# Fitting an antibody to an acidic surface of a YHS domain protein

An acidic surface interrupted by hydrophobic side chains poses a chemical problem: a binder must cover the nonpolar groups while leaving each carboxylate access to water or a polar partner. Here an antibody Fv faced such a site on a bacterial YHS domain-containing protein. All structures and outcomes were predictions, untested by experiment.

Target sequence: MADPILNECINPTCPFSGKPVEPDSLTFYRGHTVGFCNPGCRDKFAANPDEFPDAKALFDDHIGDTFE

Starting Fv: VH: QVQLQQSGPRLVRPSQTLSLTCAISGDSISKSWARSSWIRQSPSRGLEWLGQTSLRLRWVNDYAVSVKSRITVNPDTSRNQFTLQLNSVTPEDTALYYCARRVASSPTPKKSYWGQGTLVTVSS VL: QSALTQPASVSGSPGQSITISCTGTSSDIGGYDYVSWYQQHPDKAPKVLLYQVSKRLSGVSSRFSGSKSGNTASLTISGLQAEDQADYHCSSRTSSKTRVFGGGTKLTVL

The predicted pose of the binder on its target:
């Protein structure tokens, strides 16, 4: 199992706080490395992404709209 | 509000480099969750996405396969603009060129902006 | 030849509903939920109506709706109005991390 790598993170800022992504606050979402401003934000999203539709929407748009 | 203003030559000779500029007002090119792209349109080929630049941890570029060997899209943060360079042009590169910018946000709806278009003719 | 296939033209009367199709392959429309639809009036830049198959951009009327099934995406315009007369384009993400467009559809409102 590979750990997420900061250089592969698709988002520059945390969808919850707007603060910069930190290397200790990464996870995988839909096959992409996504990041957060702290481990707490990372853990709450990873545990139940469906509870955070706004964060999902930002990631989903960024995954798709990277090519538009 | 946010506006994209294009500039650049209307006539370019074959084998030269086509260079276009898209200046952004009302927002920063470095805004998180945004991307800046070039799209062209011609009667024979319709709309073609050429490429884009976006800021993740660093500026990342993505290009269409058909032009990947000839294209560069560069952000210019100091002038708040981005450019298209397309090398070694031929008459098949004659088209109406658009810059476009998409800004994702939530819960507010996504925003999309387009420049006015620049008709570029490649001819001797 | 366009990567995605659209009908060259469609027509409808005011108040009717019409549907414009956009057909690709499993390597684009079929494989990804990243289809966008664009409206383009004469001599104007395209305007994005829908993204991610069915999501509307800000300010876009709910008369515009989108769906997909298999390799075909559809734009439906209900309650046709004269101002809907325009060219309509579709686009999709590809497995090559690029974006490709359909050939466009001219909608005439009679």
């Amino acid at each position: 199992m590979a750990d997420p790598i900061l250089n592969e993170c698709i988002n520059p800022t945390c969808p919850f706080s707007g603060k910069p992504v930190e290397p200790d606050s990464l996870t995988f979402y839909r096959g992409h490395t996504v990041g957060f401003c702290n481990p707490g934000c990372r853990d709450k999203f990873a545990a139940n992404p469906d509870e955070f539709p706004d964060a999902k929407a930002l990631f989903d748009d960024h995954i798709g709209d990277t090519f538009e | 509000q946010v506006q994209l203003q294009q500039s650049g030559p209307r006539l370019v000779r074959p084998s030269q480099t086509l260079s276009l500029t898209c200046a952004i007002s009302g927002d920063s090119i470095s805004k998180s969750w945004a991307r800046s792209s070039w799209i062209r349109q011609s009667p024979s080929r319709g709309l073609e996405w050429l490429g884009q630049t976006s800021l993740r941890l660093r500026w990342v570029n993505d290009y269409a396969v058909s032009v990947k060997s000839r294209i560069t899209v560069n952000p210019d943060t100091s002038r708040n603009q981005f450019t298209l360079q397309l090398n070694s042009v031929t008459p098949e590169d004659t088209a109406l060129y658009y810059c476009a910018r998409r800004v994702a946000s939530s819960p507010t709806p996504k925003k999309s902006y387009w420049g006015q278009g620049t008709l570029v003719t490649v001819s001797s | 030849q366009s990567a995605l296939t659209q009908p060259a033209s469609v027509s409808g009367s005011p108040g009717q509903s019409i549907t414009i199709s956009c057909t690709g392959t499993s390597s684009d429309i079929g494989g990804y939920d990243y289809v966008s639809w664009y409206q383009q009036h004469p001599d104007k830049a395209p305007k994005v109506l829908l993204y991610q198959v069915s999501k509307r951009l800000s300010g876009v009327s709910s008369r515009f709706s989108g769906s997909k099934s298999g390799n075909t995406a559809s734009l439906t315009i209900s309650g046709l109005q004269a101002e809907d007369q325009a060219d309509y384009h579709c686009s999709s993400r590809t497995s090559s991390k690029t974006r490709v467009f359909g050939g466009g559809t001219k909608l005439t409102v009679l």

HC and LC mark residues of the antibody's heavy and light chains, and residues without a prefix belong to the target. Numbering runs sequentially along each chain, without an antibody numbering scheme. Each step was compared with the baseline, the best design up to that point.

## Around Asp65, Phe67 and Leu6

In step 1, LC Ser36Lys in CDR-L1 left the modelled interaction about unchanged and was not kept. The serine had no consistent partner, whereas lysine formed a salt bridge with Asp65, hydrogen-bonded to the Phe67 backbone and touched Glu68. HC Arg35 stopped packing against Asp65, so the two cations may have competed.

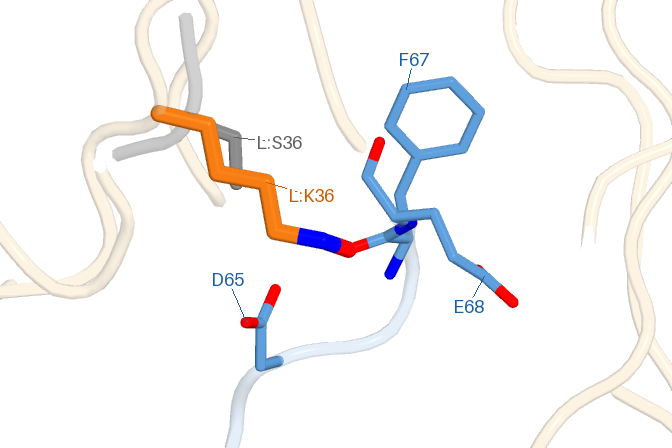
LC Ser36Lys is shown with the old side chain in gray, the new one in orange, and target Asp65, Phe67 and Glu68 in blue. Dashes in these pictures mark polar contacts in a single prediction; the text goes by what most predictions agree on, which may be fewer bonds.

Step 2 combined HC Arg35Gly with HC Leu57Ile and was predicted to stabilize the complex greatly, so both swaps entered the baseline. In CDR-H1, glycine gave up arginine's Asp65 salt bridge and Thr66 contact, and only grazed Phe67. In CDR-H2, isoleucine retained Leu6 and added Cys9. HC Ser37 and HC Gln52 gained hydrogen bonds to the Phe67 backbone, and HC Ser54 packed against that residue. Removing the arginine may have made room for the target's tail, although this step could not apportion the credit.

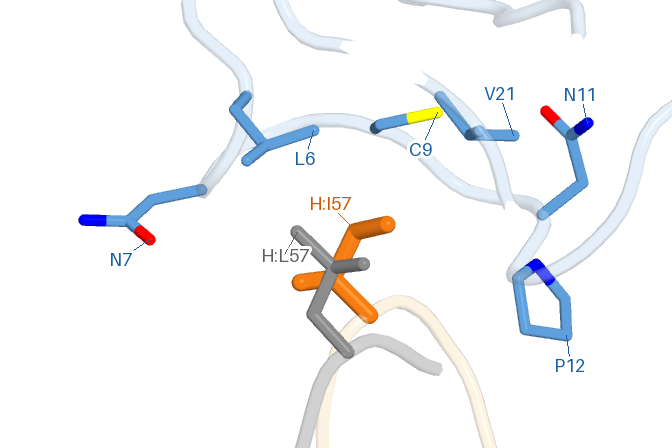
HC Leu57Ile is shown with target Leu6, Cys9 and their neighbors.

Step 3, HC Ala34Glu with HC Ala104Gly, was computed to be strongly unfavorable and was discarded. HC Ala34 had lain at the edge of His62 and Phe67, while HC Ala104 rested against Asp61. The variant could not be placed reliably on the target, so charge repulsion and a looser CDR-H3 remained conjectures.

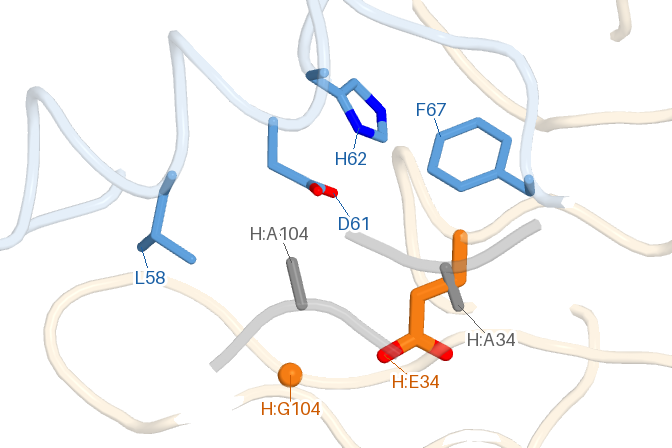
HC Ala34Glu and HC Ala104Gly are laid onto the earlier design's pose beside target Leu58, Asp61, His62 and Phe67.

Step 4 paired HC Gln52Tyr with HC Arg56Phe in CDR-H2 and was predicted to destabilize the complex severely. The glutamine had touched Thr66 and bonded to the Phe67 backbone; the arginine had covered Ile10 and His62 and bonded to the His62 backbone. Aromatic rings might have disrupted these bonds, but no dependable structure emerged to show it. Neither swap was kept.

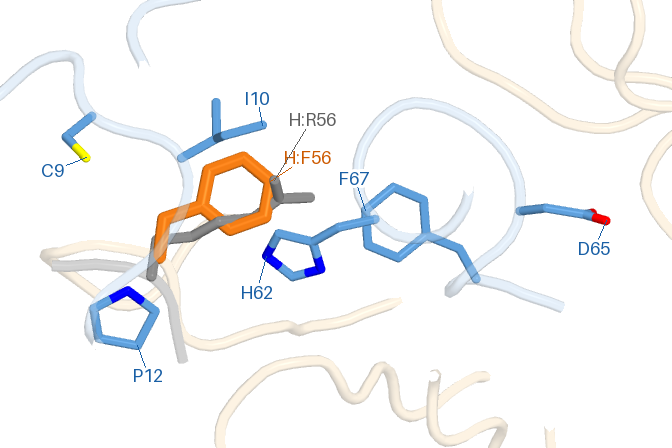
HC Arg56Phe is shown near target Ile10, His62, Asp65 and Phe67.

## The helix from Asp54 to Asp65

With LC Gln52His in step 5, the modelled interaction got weaker, and glutamine stayed. This CDR-L2 residue had only brushed Asp60 and Asp61, whereas histidine hydrogen-bonded to Asp61 and Asp65. Contacts also appeared elsewhere, but LC Tyr34 lost Arg30, HC Ser37 lost the Phe67 backbone and HC Ala104 lost Asp61. Those losses apparently outweighed the gains.

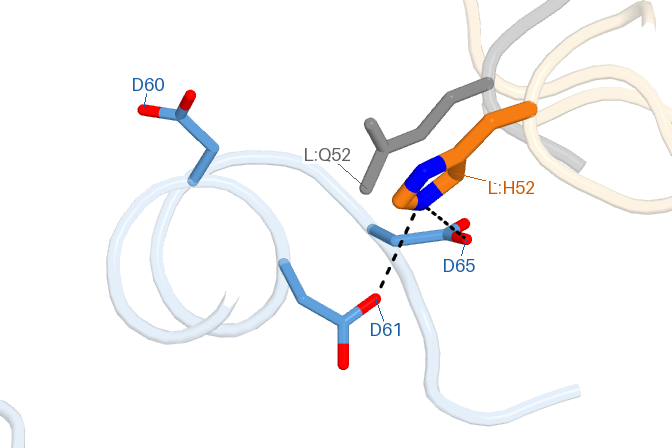
LC Gln52His is shown with target Asp60, Asp61 and Asp65.

In step 6, HC Lys110Pro in CDR-H3 was computed to be favorable and joined the baseline. Proline still lay against Asp61, and HC Arg102 took over the lysine's salt bridge to it. HC Ser106 gained a bond to the Asp54 backbone, and LC Tyr34 reached Ile63. Because proline restricts backbone rotation, it may have held the loop in a suitable shape.

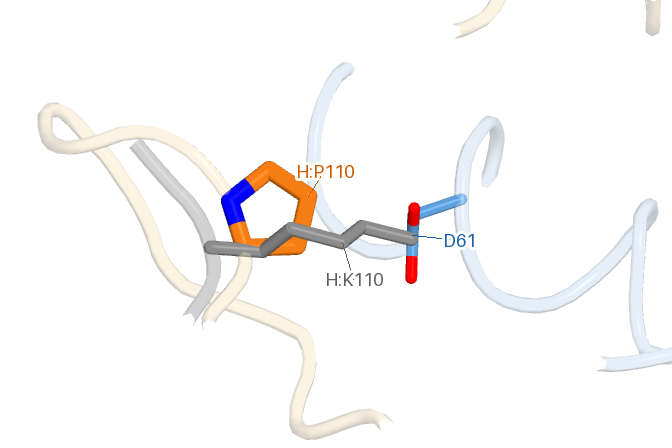
HC Lys110Pro is shown beside target Asp61.

Step 7 introduced HC Ile57Met and LC Tyr34Leu, and the modelled interaction became much weaker; both were dropped. Methionine preserved the contacts with Leu6 and Cys9. Leucine touched only Gly64, losing tyrosine's packing against Asp60 and Ile63 and its hydrogen bonds to Arg30 and the Asp60 backbone. LC Arg93 traded its Ile63 backbone bond for an Asp65 salt bridge. The contacts implicated the loss of tyrosine, without proving it responsible.

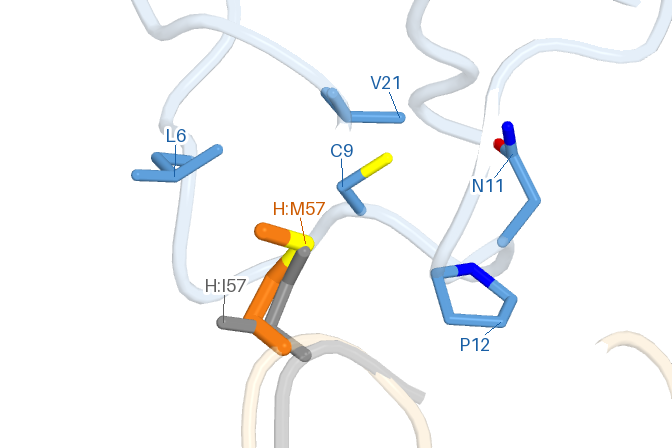
HC Ile57Met is shown near target Leu6, Cys9 and Val21.

Step 8, HC Ser106Thr, was computed to be roughly neutral and was not adopted. Threonine kept the packing against Asp54 and Leu58 but lost serine's hydrogen bonds to the Asp54 side chain and backbone. Those bonds perhaps offered little advantage over bonds to water.

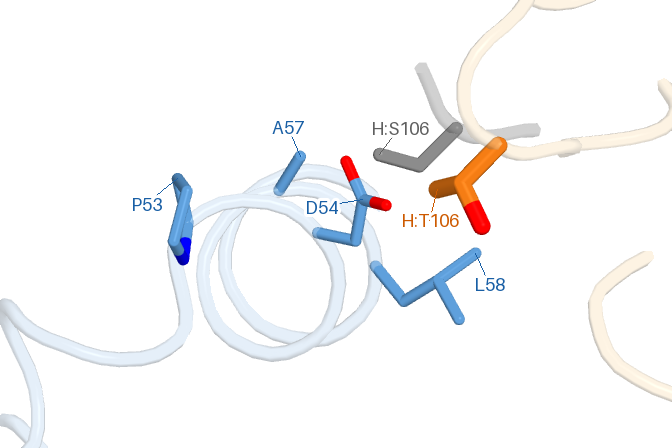
HC Ser106Thr is shown with target Pro53, Asp54, Ala57 and Leu58.

## The N-terminal segment and its junction with the helix

In step 9, HC Ser32Val was predicted to destabilize the complex and was set aside. Serine had rested against Thr13, whereas valine met Pro12, and LC Arg93 lost its bond to the Ile63 backbone. The branched side chain may have nudged the partners out of alignment.

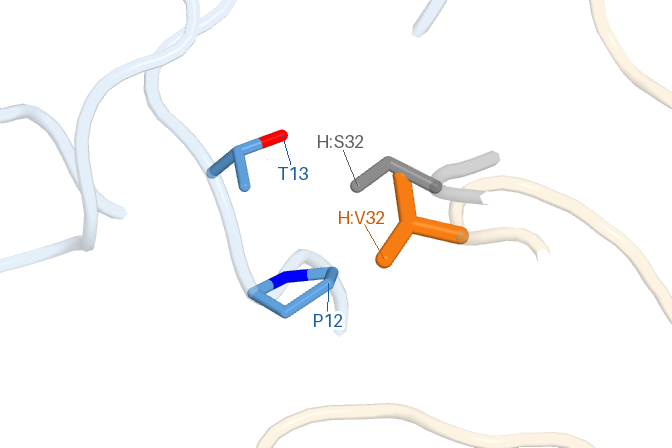
HC Ser32Val is shown beside target Pro12 and Thr13.

Step 10, the reversion HC Ile57Leu, was computed to be unfavorable, so isoleucine remained. Leucine held Leu6 but lost Cys9, although LC Arg93 gained a contact with Gly64. Since the two residues are isomers, shape probably decided the matter, and isoleucine had likely contributed to the gain in step 2.

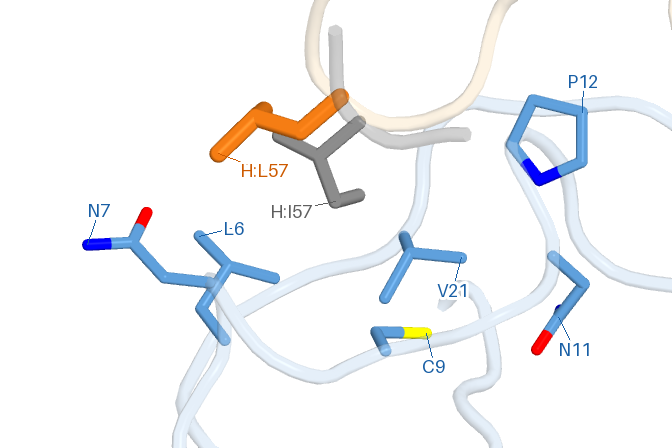
HC Ile57Leu is shown with target Leu6, Cys9 and surrounding residues.

HC Trp33Phe, in step 11, made little difference to predicted stability, and tryptophan was retained. Phenylalanine lost the Pro15 contact and Thr13 hydrogen bond but still nestled among Asn11, Leu58, Phe59 and His62, while HC Ser32 and HC Leu55 picked up Pro12. A smaller aromatic ring seemed sufficient.

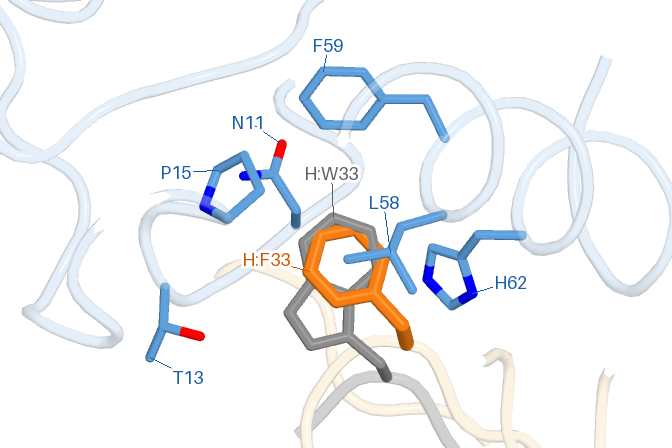
HC Trp33Phe is shown among target Asn11, Thr13, Pro15, Leu58, Phe59 and His62.

## The C-terminal tail and its flanks

Step 12 combined HC Ser32Ala with HC Gln52Arg and was computed to be about neutral, leaving the baseline in place. Alanine touched Pro12 instead of Thr13. Arginine exchanged glutamine's bonds to the Asp65 and Phe67 backbones, and its packing against Thr66 and Phe67, for an Asp65 salt bridge. New contacts from HC Trp49 to the Glu68 backbone and from LC Arg99 to Phe67 may have helped balance the trade.

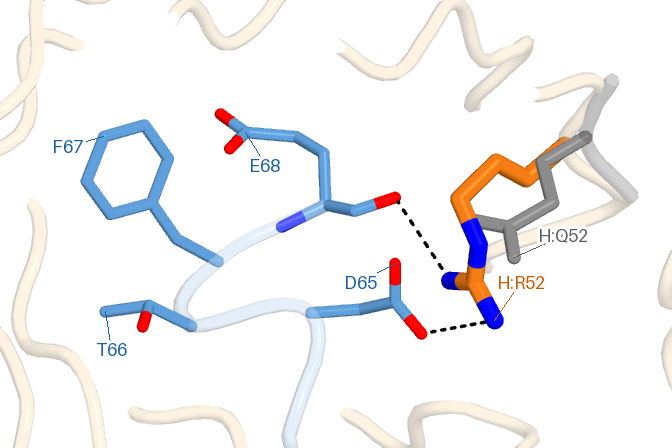
HC Gln52Arg is shown with target Asp65, Thr66, Phe67 and Glu68.

In step 13, HC Gly35Ser was predicted to stabilize the complex and was carried forward. Where glycine had scarcely met Phe67, serine hydrogen-bonded to Asp65. Framework residues HC Trp49 and HC Asp62 closed against Phe67, although HC Gln52 lost Thr66 and HC Pro110 lost Asp61. A small hydroxyl group plausibly gave the carboxylate a partner without the bulk of the original arginine.

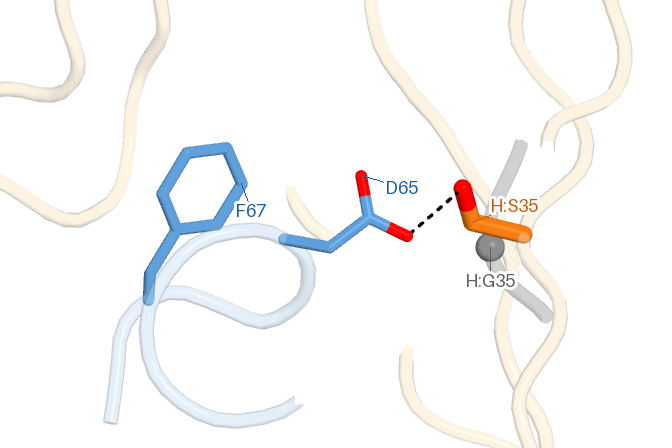
HC Gly35Ser is shown beside target Asp65 and Phe67.

Step 14, LC Tyr34Asn, made the modelled interaction far weaker and was rejected. Asparagine touched Gly64 and bonded to its backbone but no longer reached Arg30, Asp60 or Ile63. The salt bridges from HC Arg56 to Glu68 and from HC Arg102 to Asp61 also disappeared. Together with step 7, this suggested a need for both tyrosine's reach and its polar tip.

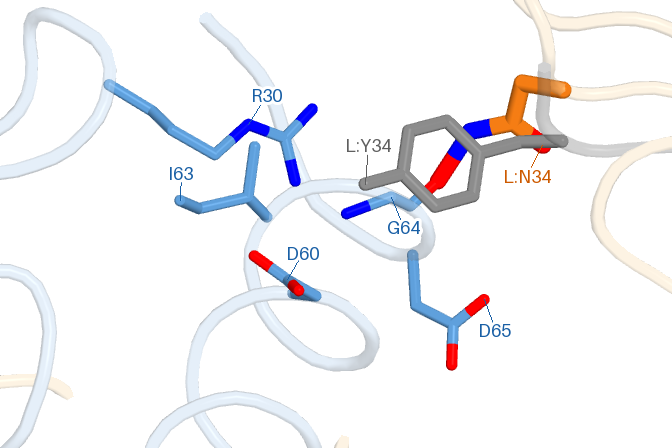
LC Tyr34Asn is shown with target Arg30, Asp60, Ile63, Gly64 and Asp65.

In step 15, LC Arg93Lys in CDR-L3 left predicted stability essentially level, and arginine stayed. Arginine had bonded to the backbones of Ile63, Phe67 and Glu68; lysine bonded to those of Ile63 and Thr66 and still lay against Phe67. Either long cation appeared able to serve.

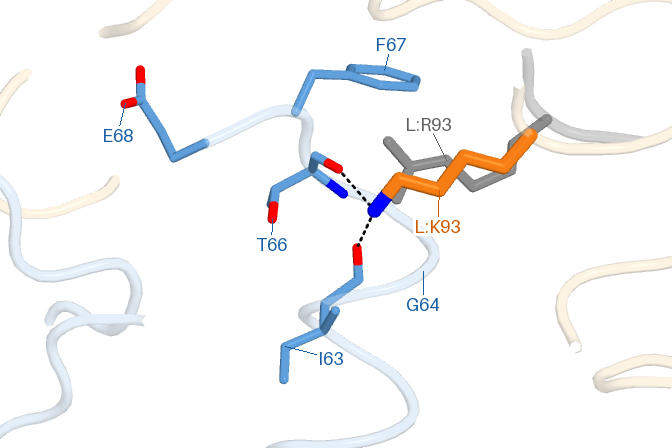
LC Arg93Lys is shown near target Ile63, Thr66, Phe67 and Glu68.

Step 16, HC Arg56His, was computed to be highly unfavorable and was not kept. Histidine maintained the Ile10 contact but lost the Glu68 salt bridge, probably because it is shorter and mostly uncharged. Elsewhere, HC Trp33 lost its Thr13 bond, HC Trp49 left Phe67 and HC Pro107 left Asp54.

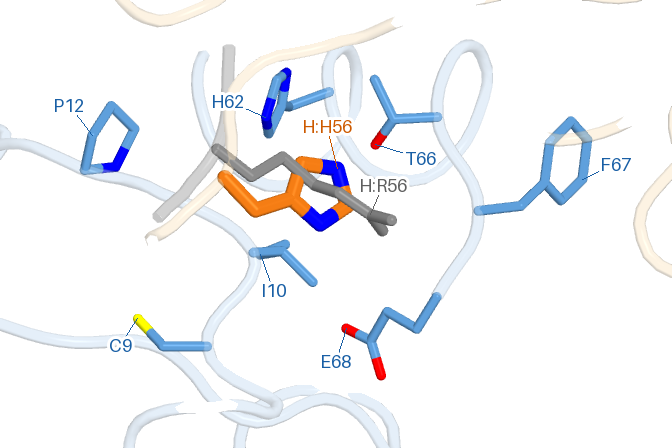
HC Arg56His is shown with target Ile10, Glu68 and nearby residues.

With HC Arg58Lys in step 17, the modelled interaction hardly changed, and the baseline stood. Arginine had only skimmed Asn7 and lysine found no lasting partner, consistent with a peripheral position.

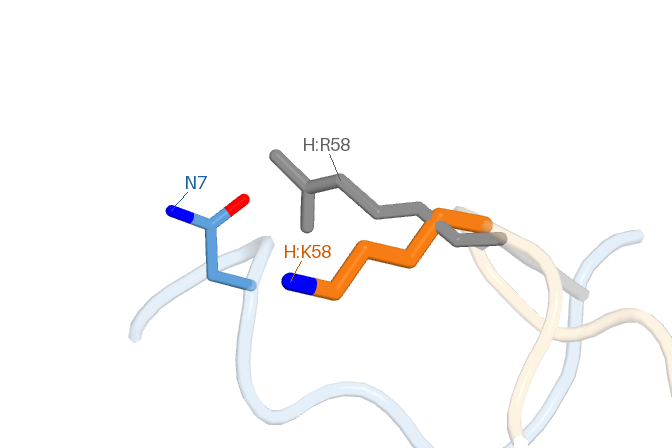
HC Arg58Lys is shown beside target Asn7.

In step 18, HC Gln52Arg alone was predicted to destabilize the complex greatly and was discarded. An Asp65 salt bridge replaced glutamine's Asp65 backbone bond and Phe67 contact, while HC Arg56 lost Glu68, HC Asp62 lost Phe67 and HC Pro107 lost Asp54. Arginine may have crowded HC Ser35, which now engaged Asp65. However, the neutral variant of step 12 had carried both HC Gly35 and HC Ala32, so the cause of the difference remained uncertain.

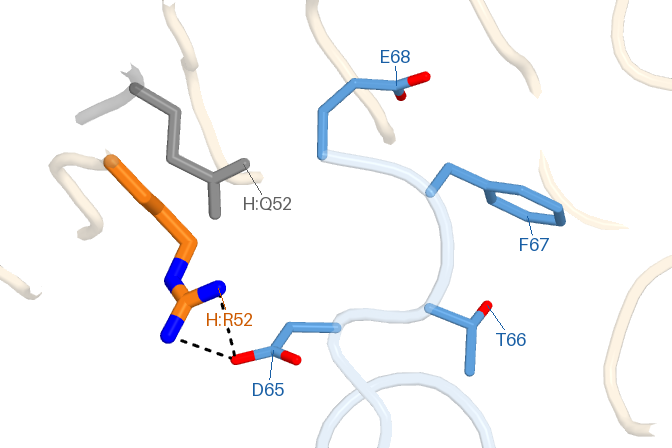
HC Gln52Arg is shown against target Asp65, Thr66, Phe67 and Glu68.

## The assembled interface

The best design came from step 13. It differed from the start by HC Arg35Ser, HC Leu57Ile and HC Lys110Pro, and its modelled interaction was far stronger.

Final Fv: VH: QVQLQQSGPRLVRPSQTLSLTCAISGDSISKSWASSSWIRQSPSRGLEWLGQTSLRIRWVNDYAVSVKSRITVNPDTSRNQFTLQLNSVTPEDTALYYCARRVASSPTPPKSYWGQGTLVTVSS VL: QSALTQPASVSGSPGQSITISCTGTSSDIGGYDYVSWYQQHPDKAPKVLLYQVSKRLSGVSSRFSGSKSGNTASLTISGLQAEDQADYHCSSRTSSKTRVFGGGTKLTVL

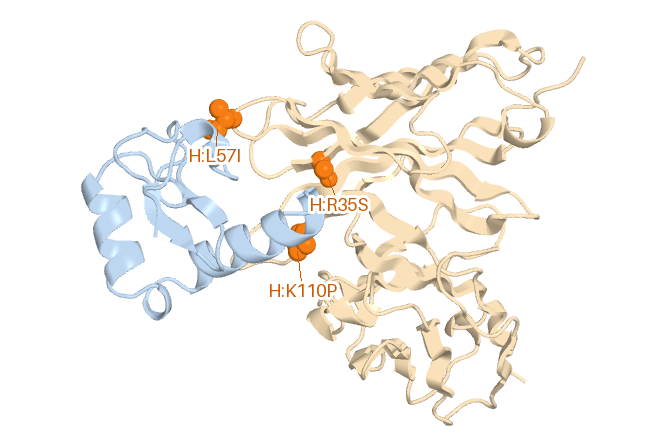
The whole final complex is shown with the target in pale blue, the binder in pale orange and side chains that differ from the start as orange spheres.

The predictions favored an aromatic ring at HC 33 against Leu58, Phe59 and His62, isoleucine at HC 57 across Leu6 and Cys9, and tyrosine at LC 34 reaching Arg30 and Asp60. Around the tail, they favored a small hydrogen-bond donor at HC 35, glutamine at HC 52 and arginine at HC 56 for Glu68, with either arginine or lysine at LC 93 beside Phe67. In CDR-H3, they preferred proline at HC 110, leaving HC Arg102 to pair with Asp61.

They argued against valine at HC 32, histidine at LC 52 and shorter side chains at LC 34 or HC 56. They also gave no reason to crowd Asp65 with cations: despite the target's acidity, an added salt bridge there never accompanied a predicted improvement.